# Fitting a minibinder to a Lactobacillales dehydrogenase

The target is a dehydrogenase from Lactobacillales: MMKKKVVLITGGTSGVGLAIAKSFAEIPTEIVLVGRNRARAIAAVQEIQSLSPSSDVSYLLGDLADPTENKRLATTFMTTHSRLDILFNSAGNIPKTASNNIALNLQSHYWLTHNLASTLEKSDDPRVFIITGMPLAIQLGPVYEHQFNLVDRGLWLLTHKTLLVTILAHELKSWHIKVNALFPGGVQSDLLPWTKNLGNTEVAIASKLATQSRYQTITGQFFDDKGNLVRLNNRKYGLKRAKSVLKRYLPLKTDLN

The starting design is a 63-residue minibinder: MLSESERNEILYIALFFKIREYRRLKRKGLLSKEEQKKYRKRIRKAYSYVAGPDAEDDFQSVD

Structure prediction before any mutation:
């Protein structure tokens, strides 16, 4: 008998994360939404549960930008779930400061993925997604370390989350955990001001990437909103560059012989 | 055909490169005070569209 997939979605109570949850409406799953606001989390659970009556929907509360809360949230998840099949790292805020941008929009995804790695390993087919941005911005944008204003911080974030995918795919390869980037398309969200008026409320490709067998072995790659692979420059986003850049922000794992 | 989302993301990256070019020209002494004023005015208009009106305090860091 096939077990329900267990899906954890950070930032899942609004915006892109909620839109990802909606893509599972036709797939009986166990869905755990992570957010910070209790009332919003309750409303999100009710909405997703009504769309997918044969699924089990719940929430967890926590500030993933705090490393202690990040670990506590992972520990709490593990007390009620022995397996995690699918992780969507879609939590984020408008990057109003460099420190908040680094902590919430980059470090939190690294910490949580590693905090849950042993639980992901228990899945037959563990898949992790880092939510990124438009392929053109990531392909053309330079990698730099300054964060002087919102525009600088925003592009910094897109390039550094892409480097994070390279790092996590490498560090978790021996665990057979696949890690990929996903561009969610034009989804209404509070993260970027110009998206507030977009009409799209679902990331339809997300559940397909998470569950279809044709994607099972792909890792360290970037998917667009149609499920196509986006070609990335290896000098810019390969492992050597990812280690060189990200070592200043993340406790990278030491390579072992 | 570009969607609204695609157009907005292209505007975002164009604005980023415009700010970088402004900084480069200013740093090299290639802009008069009048040219700096014109350049900042154009960037401010695009910045407010991309970053929203509440980001005005952040704009002064464009320099």
């Amino acid at each position: 008998m096939m077990k329900k997939k267990v899906v954890l979605i950070t930032g899942g109570t609004s915006g892109v994360g909620l839109a990802i949850a909606k893509s599972f409406a036709e797939i009986p799953t166990e869905i755990v939404l992570v957010g910070r606001n209790r009332a919003r989390a309750i409303a999100a659970v009710q909405e997703i549960q009504s769309l997918s009556p044969s699924s089990d929907v719940s929430y967890l509360l926590g500030d993933l930008a705090d490393p202690t809360e990040n670990k506590r949230l992972a520990t709490t998840f593990m007390t009620t779930h022995s397996r995690l099949d699918i992780l969507f790292n879609s939590a984020g805020n408008i990057p109003k400061t460099a420190s908040n941008n680094i902590a919430l929009n980059l470090q939190s995804h690294y910490w949580l993925t590693h905090n849950l790695a042993s639980t992901l390993e228990k899945s037959d087919d563990p898949r992790v997604f880092i939510i990124t941005g438009m392929p053109l911005a990531i392909q053309l944008g330079p990698v730099y370390e300054h964060q002087f204003n919102l525009v600088d911080r925003g592009l910094w974030l897109l390039t550094h989350k892409t480097l994070l995918v390279t790092i996590l795919a490498h560090e978790l390869k021996s665990w057979h955990i696949k890690v990929n980037a996903l561009f969610p398309g034009g989804v209404q969200s509070d993260l970027l001001p110009w998206t507030k008026n977009l009409g799209n409320t679902e990331v339809a490709i997300a559940s397909k990437l998470a569950t279809q067998s044709r994607y099972q072995t792909i890792t360290g790659q970037f998917f667009d909103d149609k499920g196509n692979l986006v070609r990335l420059n290896n000098r810019k986003y390969g492992l050597k560059r990812a280690k060189s850049v990200l070592k200043r922000y993340l406790p990278l794992k030491t390579d072992l012989n | 055909m570009l969607s609204e989302s695609e157009r907005n993301e292209i505007l975002y990256i164009a604005l980023f490169f415009k700010i970088r070019e402004y900084r480069r020209l200013k740093r090299k002494g290639l802009l008069s005070k009048e040219e700096q004023k014109k350049y900042r005015k154009r960037i401010r208009k695009a910045y407010s569209y991309v970053a929203g009106p509440d980001a005005e305090d952040d704009f002064q860091s464009v320099d």

The binder's first helix lies across a largely hydrophobic stretch of the target, including Met134, Leu136, Pro142, Val151, Leu155 and Trp194. Its second and third helices meet the target around Leu150, close to the charged Asp152 and Arg153. Throughout, residues numbered up to 63 are the binder's, and higher numbers are the target's.

All structures and binding outcomes here are computed, and none has been measured. Each variant is compared with its parent, the best design so far.

## The first helix and the Leu150 edge

What do E9M and F16M do to predicted binding? Decline, and steeply: the variant has no reliable placement on the target. In the parent, Glu9 rests against the target's Met134, while Phe16 spans Pro142, Tyr144, Val151 and Leu155. Flexible methionine may cover that patch less well than a ring, though either mutation could be responsible.

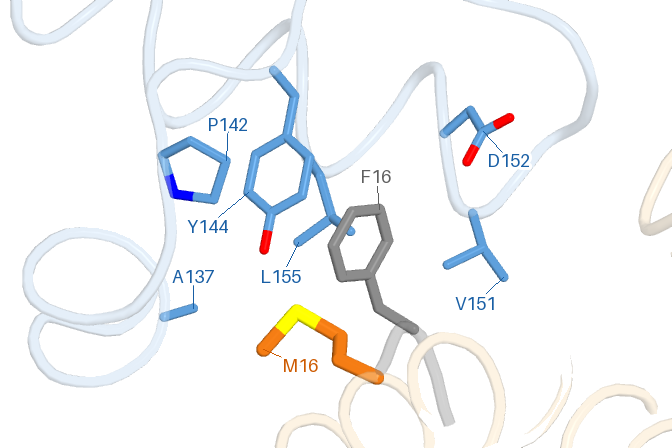
F16M near the target's Pro142, Tyr144, Val151 and Leu155, with the old side chain gray, the new one orange and target residues blue. Throughout, dashed lines are the polar contacts of just the one model drawn; the discussion ignores those that don't recur across predictions.

With I10V and G52H, is predicted binding increased, decreased or unchanged? Greatly decreased, leaving the binding geometry uncertain. Valine shortens a first-helix side chain that leans on the target's Leu136. Histidine adds bulk to a loop that grazes Pro193 and may depend on glycine's flexibility.

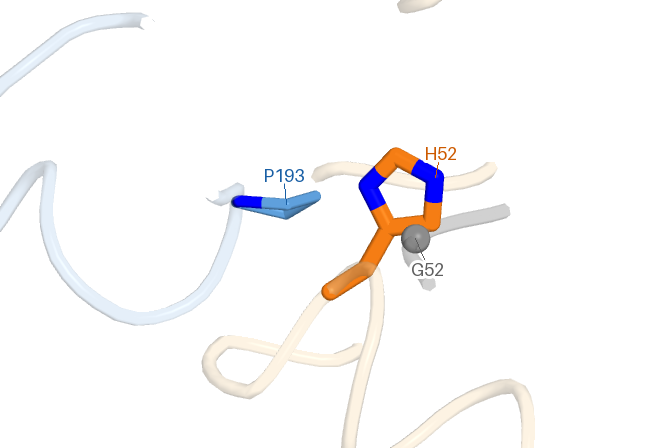
G52H, laid onto the parent's pose, beside the target's Pro193.

Do A51W and D58Q strengthen the binder's modelled hold? No, it becomes far weaker, with no convincing complex. Ala51, on the second helix, only brushes the target's Leu150 and Pro193, and tryptophan is much larger. Asp58, on the third, hydrogen-bonds to the Leu150 backbone and forms a salt bridge with Arg153, which neutral glutamine cannot reproduce.

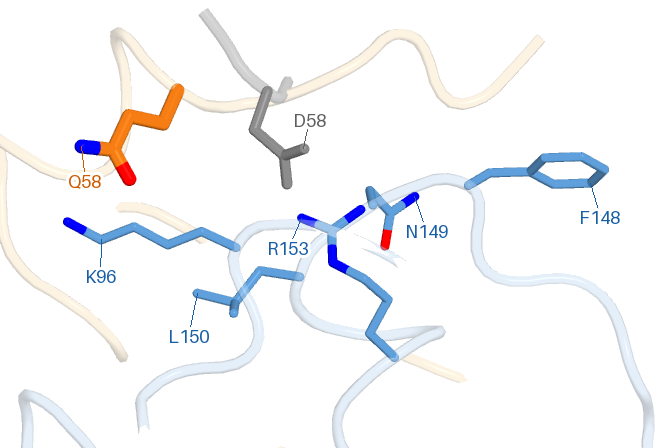
D58Q, laid onto the parent's pose, near the target's Asn149, Leu150 and Arg153.

Are N8F and F16M expected to make the binder stickier? No, much less sticky, and its position becomes unclear. Phenylalanine replaces a small polar residue lying against the target's Trp194, while position 16 again loses its ring. Two setbacks sharing F16M cast suspicion on it, without isolating it.

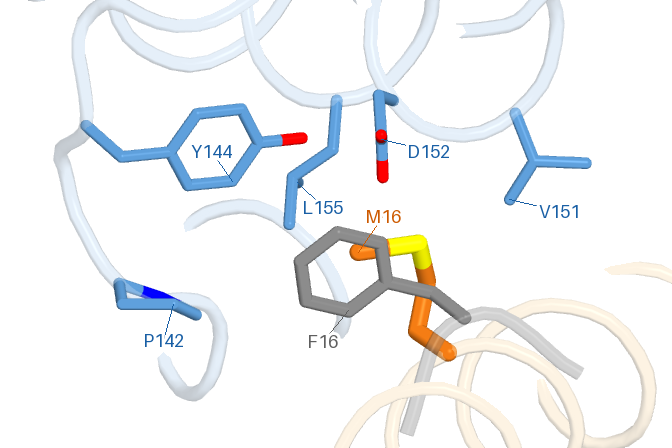
F16M among the target's Pro142, Tyr144, Val151, Asp152 and Leu155.

True or false: Y12H with L15R improves predicted binding. False; it falls sharply, and no trustworthy arrangement emerges. The parent's Tyr12 sits against the target's Val151, Gly154, Leu155 and Trp194, hydrogen-bonding to the backbone of Val151 and Leu155. Leu15 also covers Val151. A smaller, more polar ring and a positive charge probably suit this greasy surface poorly.

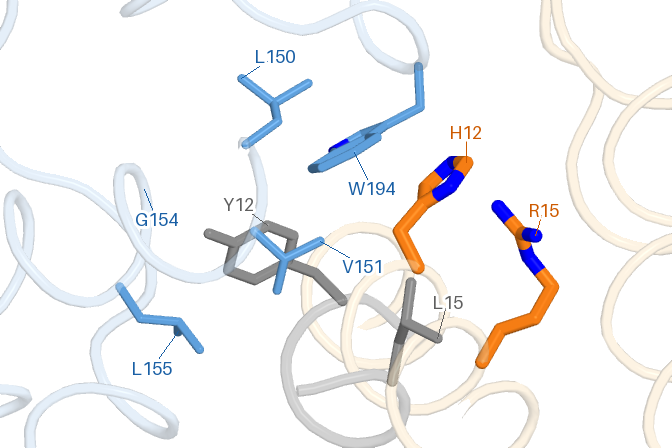
Y12H and L15R around the target's Val151, Gly154, Leu155 and Trp194.

Would R20Q and R23F be a gain or a loss? A large predicted loss, with the docking unresolved. Further along the first helix, Arg20 skims the target's Pro142, while Arg23 contacts Phe148 and pairs with Asp152. Removing both positive charges may leave that aspartate without a partner.

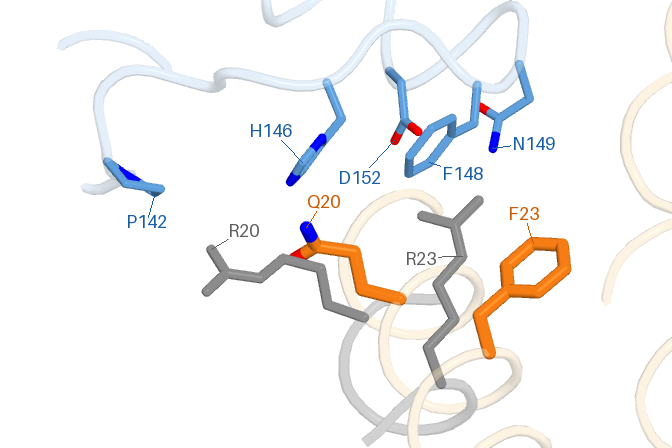
R20Q and R23F near the target's Pro142, Phe148 and Asp152.

## The binder's N-terminal end and the Met134 surface

What verdict describes predicted binding after E4Q, I13L and A51Q? Decline, a severe one, without a dependable bound structure. Glu4 and Ala51 hardly reach the target, whereas Ile13 lies on its Leu155. Leucine's different branching could disturb that fit, but the contacts do not explain so large a drop.

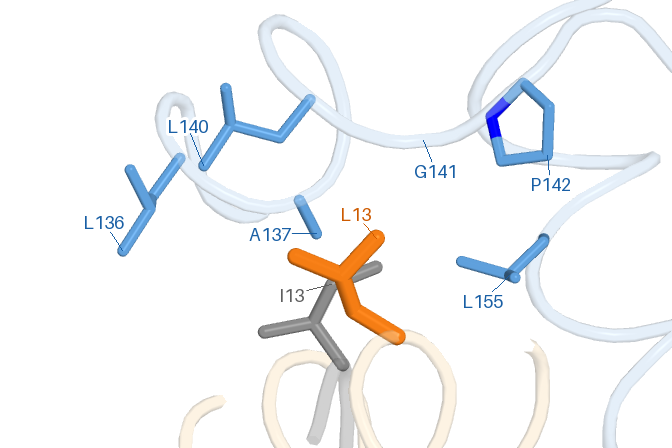
I13L near the target's Leu136, Ala137, Pro142 and Leu155.

Do E4Q and S5F leave predicted binding higher, lower or unchanged? Higher, and this variant becomes the parent. Ser5 only grazed the target's Gly186, but Phe5 reaches Met134, Phe183, Gly186 and Trp194. Position 4 gives up a faint contact with Leu198. Elsewhere, Tyr12 and Val50 ease away from Trp194, and Tyr12 loses its hydrogen bond to Leu155. Burying a ring among hydrophobic neighbours plausibly outweighs those losses, although E4Q may contribute.

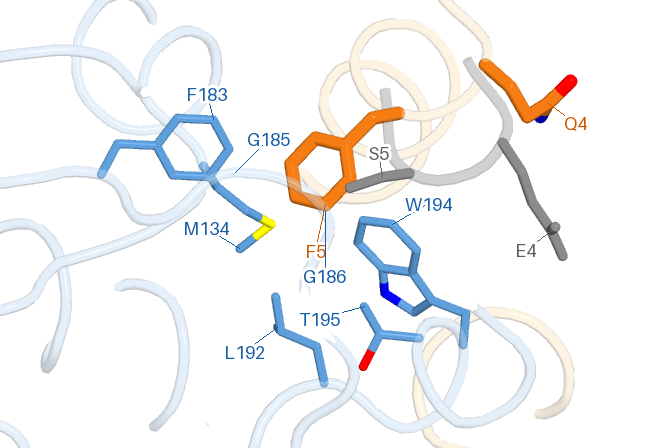
S5F and E4Q with the target's Met134, Phe183, Gly186 and Trp194.

Do E9M and I10V tighten the modelled grip? No, it weakens. In this parent, Glu9 hydrogen-bonds to the backbone of the target's Leu136 and Ala137. Met9 touches Met134 and Trp194 but loses those bonds, and the shorter Val10 scarcely reaches Leu136. New contacts from Glu6 to Met134 and Arg23 to Asp152 apparently cannot compensate.

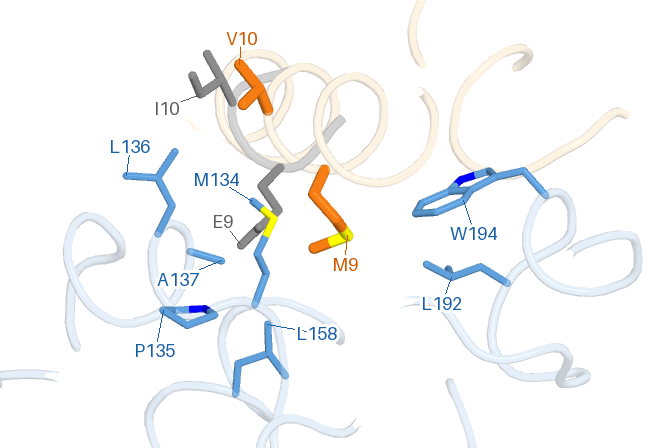
E9M and I10V beside the target's Met134, Leu136, Ala137 and Trp194.

## Around Val151 and Trp194

Are I19F, V50K and D58I likely to make the binder stickier? No, it is predicted to be far less sticky, with no credible docking. Phenylalanine enlarges a side chain already resting on the target's Val151, and lysine puts a charge near Pro193 and Trp194. Isoleucine cannot supply Asp58's salt bridge to Arg153 or a side-chain hydrogen bond. Any of these could hurt.

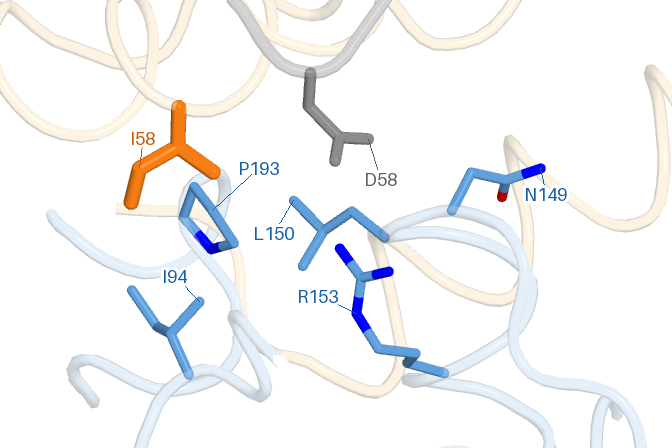
D58I, laid onto the parent's pose, near the target's Asn149, Leu150 and Arg153.

True or false: Y12F with A51Y strengthens predicted binding. False; it is essentially unchanged, so the parent stays. Phe12 gives up tyrosine's hydrogen bond to the target's Val151 and its contact with Met134, settling against Val151, Gly154 and Leu155. Where Ala51 met only Leu150, Tyr51 also reaches Ile94, Val151 and Leu192, and hydrogen-bonds to the Leu150 backbone. The gains and losses may cancel.

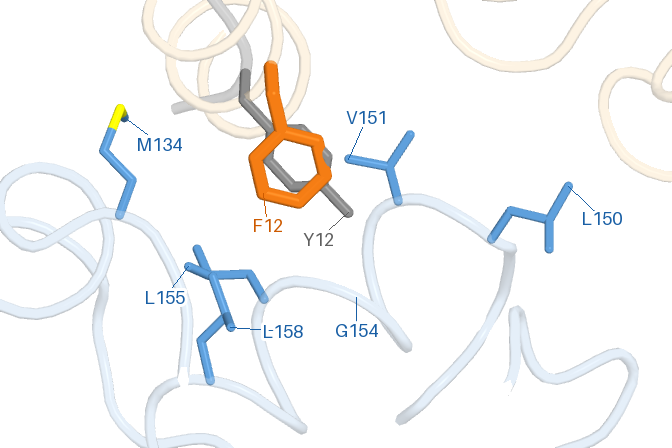
Y12F among the target's Met134, Val151, Gly154 and Leu155.

Would Y12F with S48L be a gain or a loss? A predicted gain, and both mutations carry forward. Phe12 again sheds the hydrogen bond, this time contacting the target's Val151, Gly154 and Leu192. Phe5 picks up Gly185, Glu9 reaches Trp194, and Tyr47 meets Asn149. Position 48 makes no lasting target contact before or after. Leucine might stabilize the second helix, but the contacts cannot say which mutation helps.

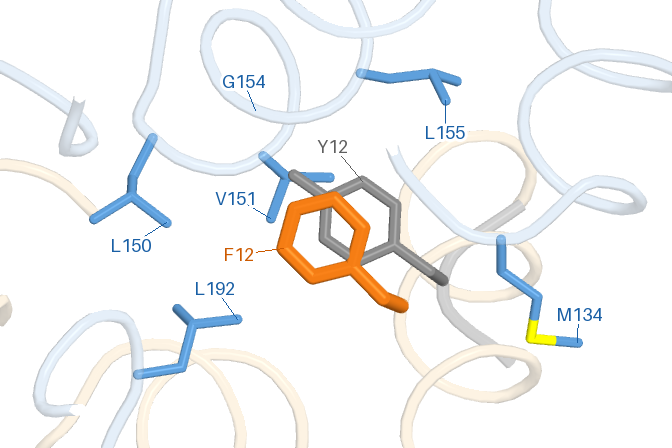
Y12F near the target's Val151, Gly154, Leu155 and Leu192.

How does predicted binding respond to F5I and Y47V? Decline, again a large one, with no well-defined complex. The parent's Phe5 nestles among the target's Phe183, Gly185, Gly186, Trp194 and Leu198. Tyr47 covers Asn149 and Val151 and hydrogen-bonds to the Leu150 backbone. Smaller, branched replacements probably leave gaps, and valine has no hydroxyl to offer.

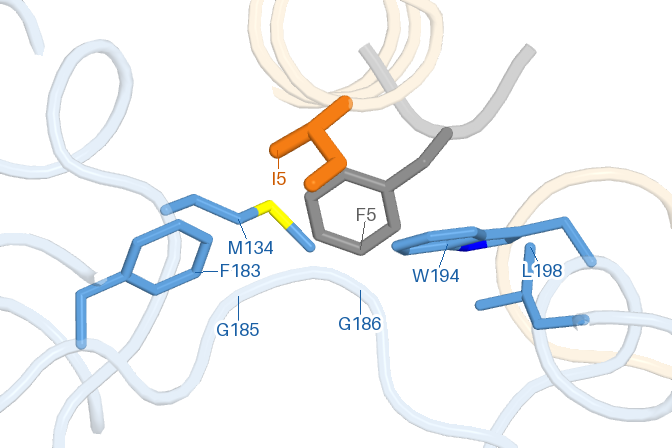
F5I with the target's Phe183, Gly185, Gly186, Trp194 and Leu198.

With K38R, V50L and A51Y, is predicted binding increased, decreased or unchanged? Increased, and this variant becomes the parent. Val50 merely skirted the target's Trp194, whereas Leu50 presses against it and adds a backbone hydrogen bond. Tyr51 again extends beyond Leu150 to Ile94, Val151 and Leu192. Position 38 stays off the interface, and Arg20 loses a salt bridge to Asp152. Fuller hydrophobic packing is a reasonable explanation, but A51Y also appeared in a neutral variant and cannot take sole credit.

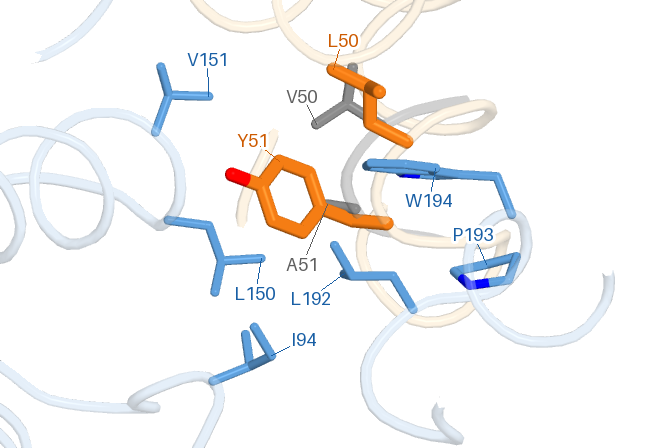
A51Y and V50L against the target's Ile94, Leu150, Val151, Leu192 and Trp194.

Do N8Y, I13W and Y51M strengthen the modelled hold? No, it gets much weaker, and the binder has no assured placement. Large rings replace Asn8, beside the target's Trp194, and Ile13, now against Leu136 and Ala137, possibly crowding both sites. Methionine, meanwhile, may not fill the space Tyr51 occupies between Ile94 and Leu192.

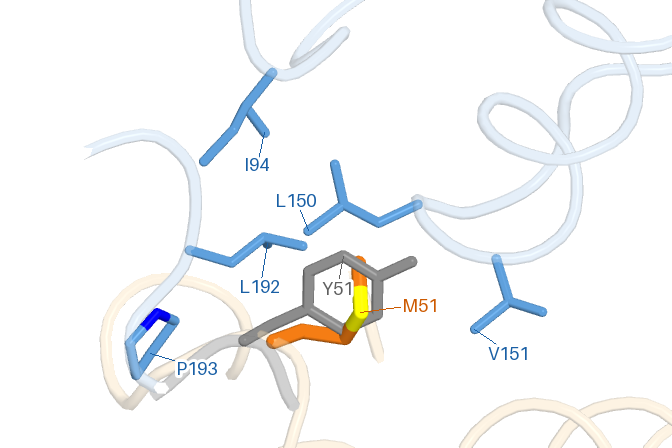
Y51M near the target's Ile94, Leu150, Val151 and Leu192.

## What this target wants

The best design carries E4Q, S5F, Y12F, K38R, S48L, V50L and A51Y. Its predicted binding is far better than the starting design's, and its interface is modelled with confidence.

Its sequence is: MLSQFERNEILFIALFFKIREYRRLKRKGLLSKEEQKRYRKRIRKAYLYLYGPDAEDDFQSVD

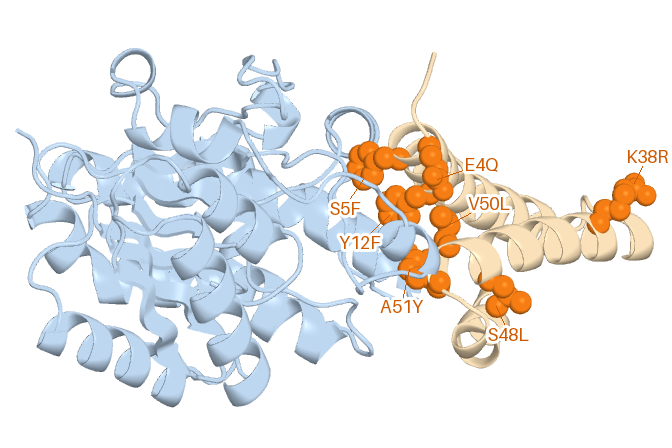
The final complex, with the target pale blue, the binder pale orange and side chains that differ from the start as orange spheres.

The predictions favor aromatic rings along the binder's first helix: Phe5 by the target's Phe183 and Trp194, Phe12 over Val151 and Leu155, and Phe16 against Pro142 and Tyr144. Around them, they favor keeping the aliphatic Ile10, Ile13, Leu15 and Ile19, along with the polar Asn8 and Glu9.

On the second helix, the favored combination is Leu50 against the target's Trp194, with Tyr47 and Tyr51 around Leu150 and Val151. On the third, it is an acidic Asp58 that hydrogen-bonds to the Leu150 backbone and pairs with Arg153.

Because mutations always came in groups, the cautions are inferences. The predictions argue against replacing interface rings with smaller or more flexible side chains, forcing bulk into positions 8 and 13, placing charges against Val151 or Trp194, and removing the charge at position 58 or those at 20 and 23 together.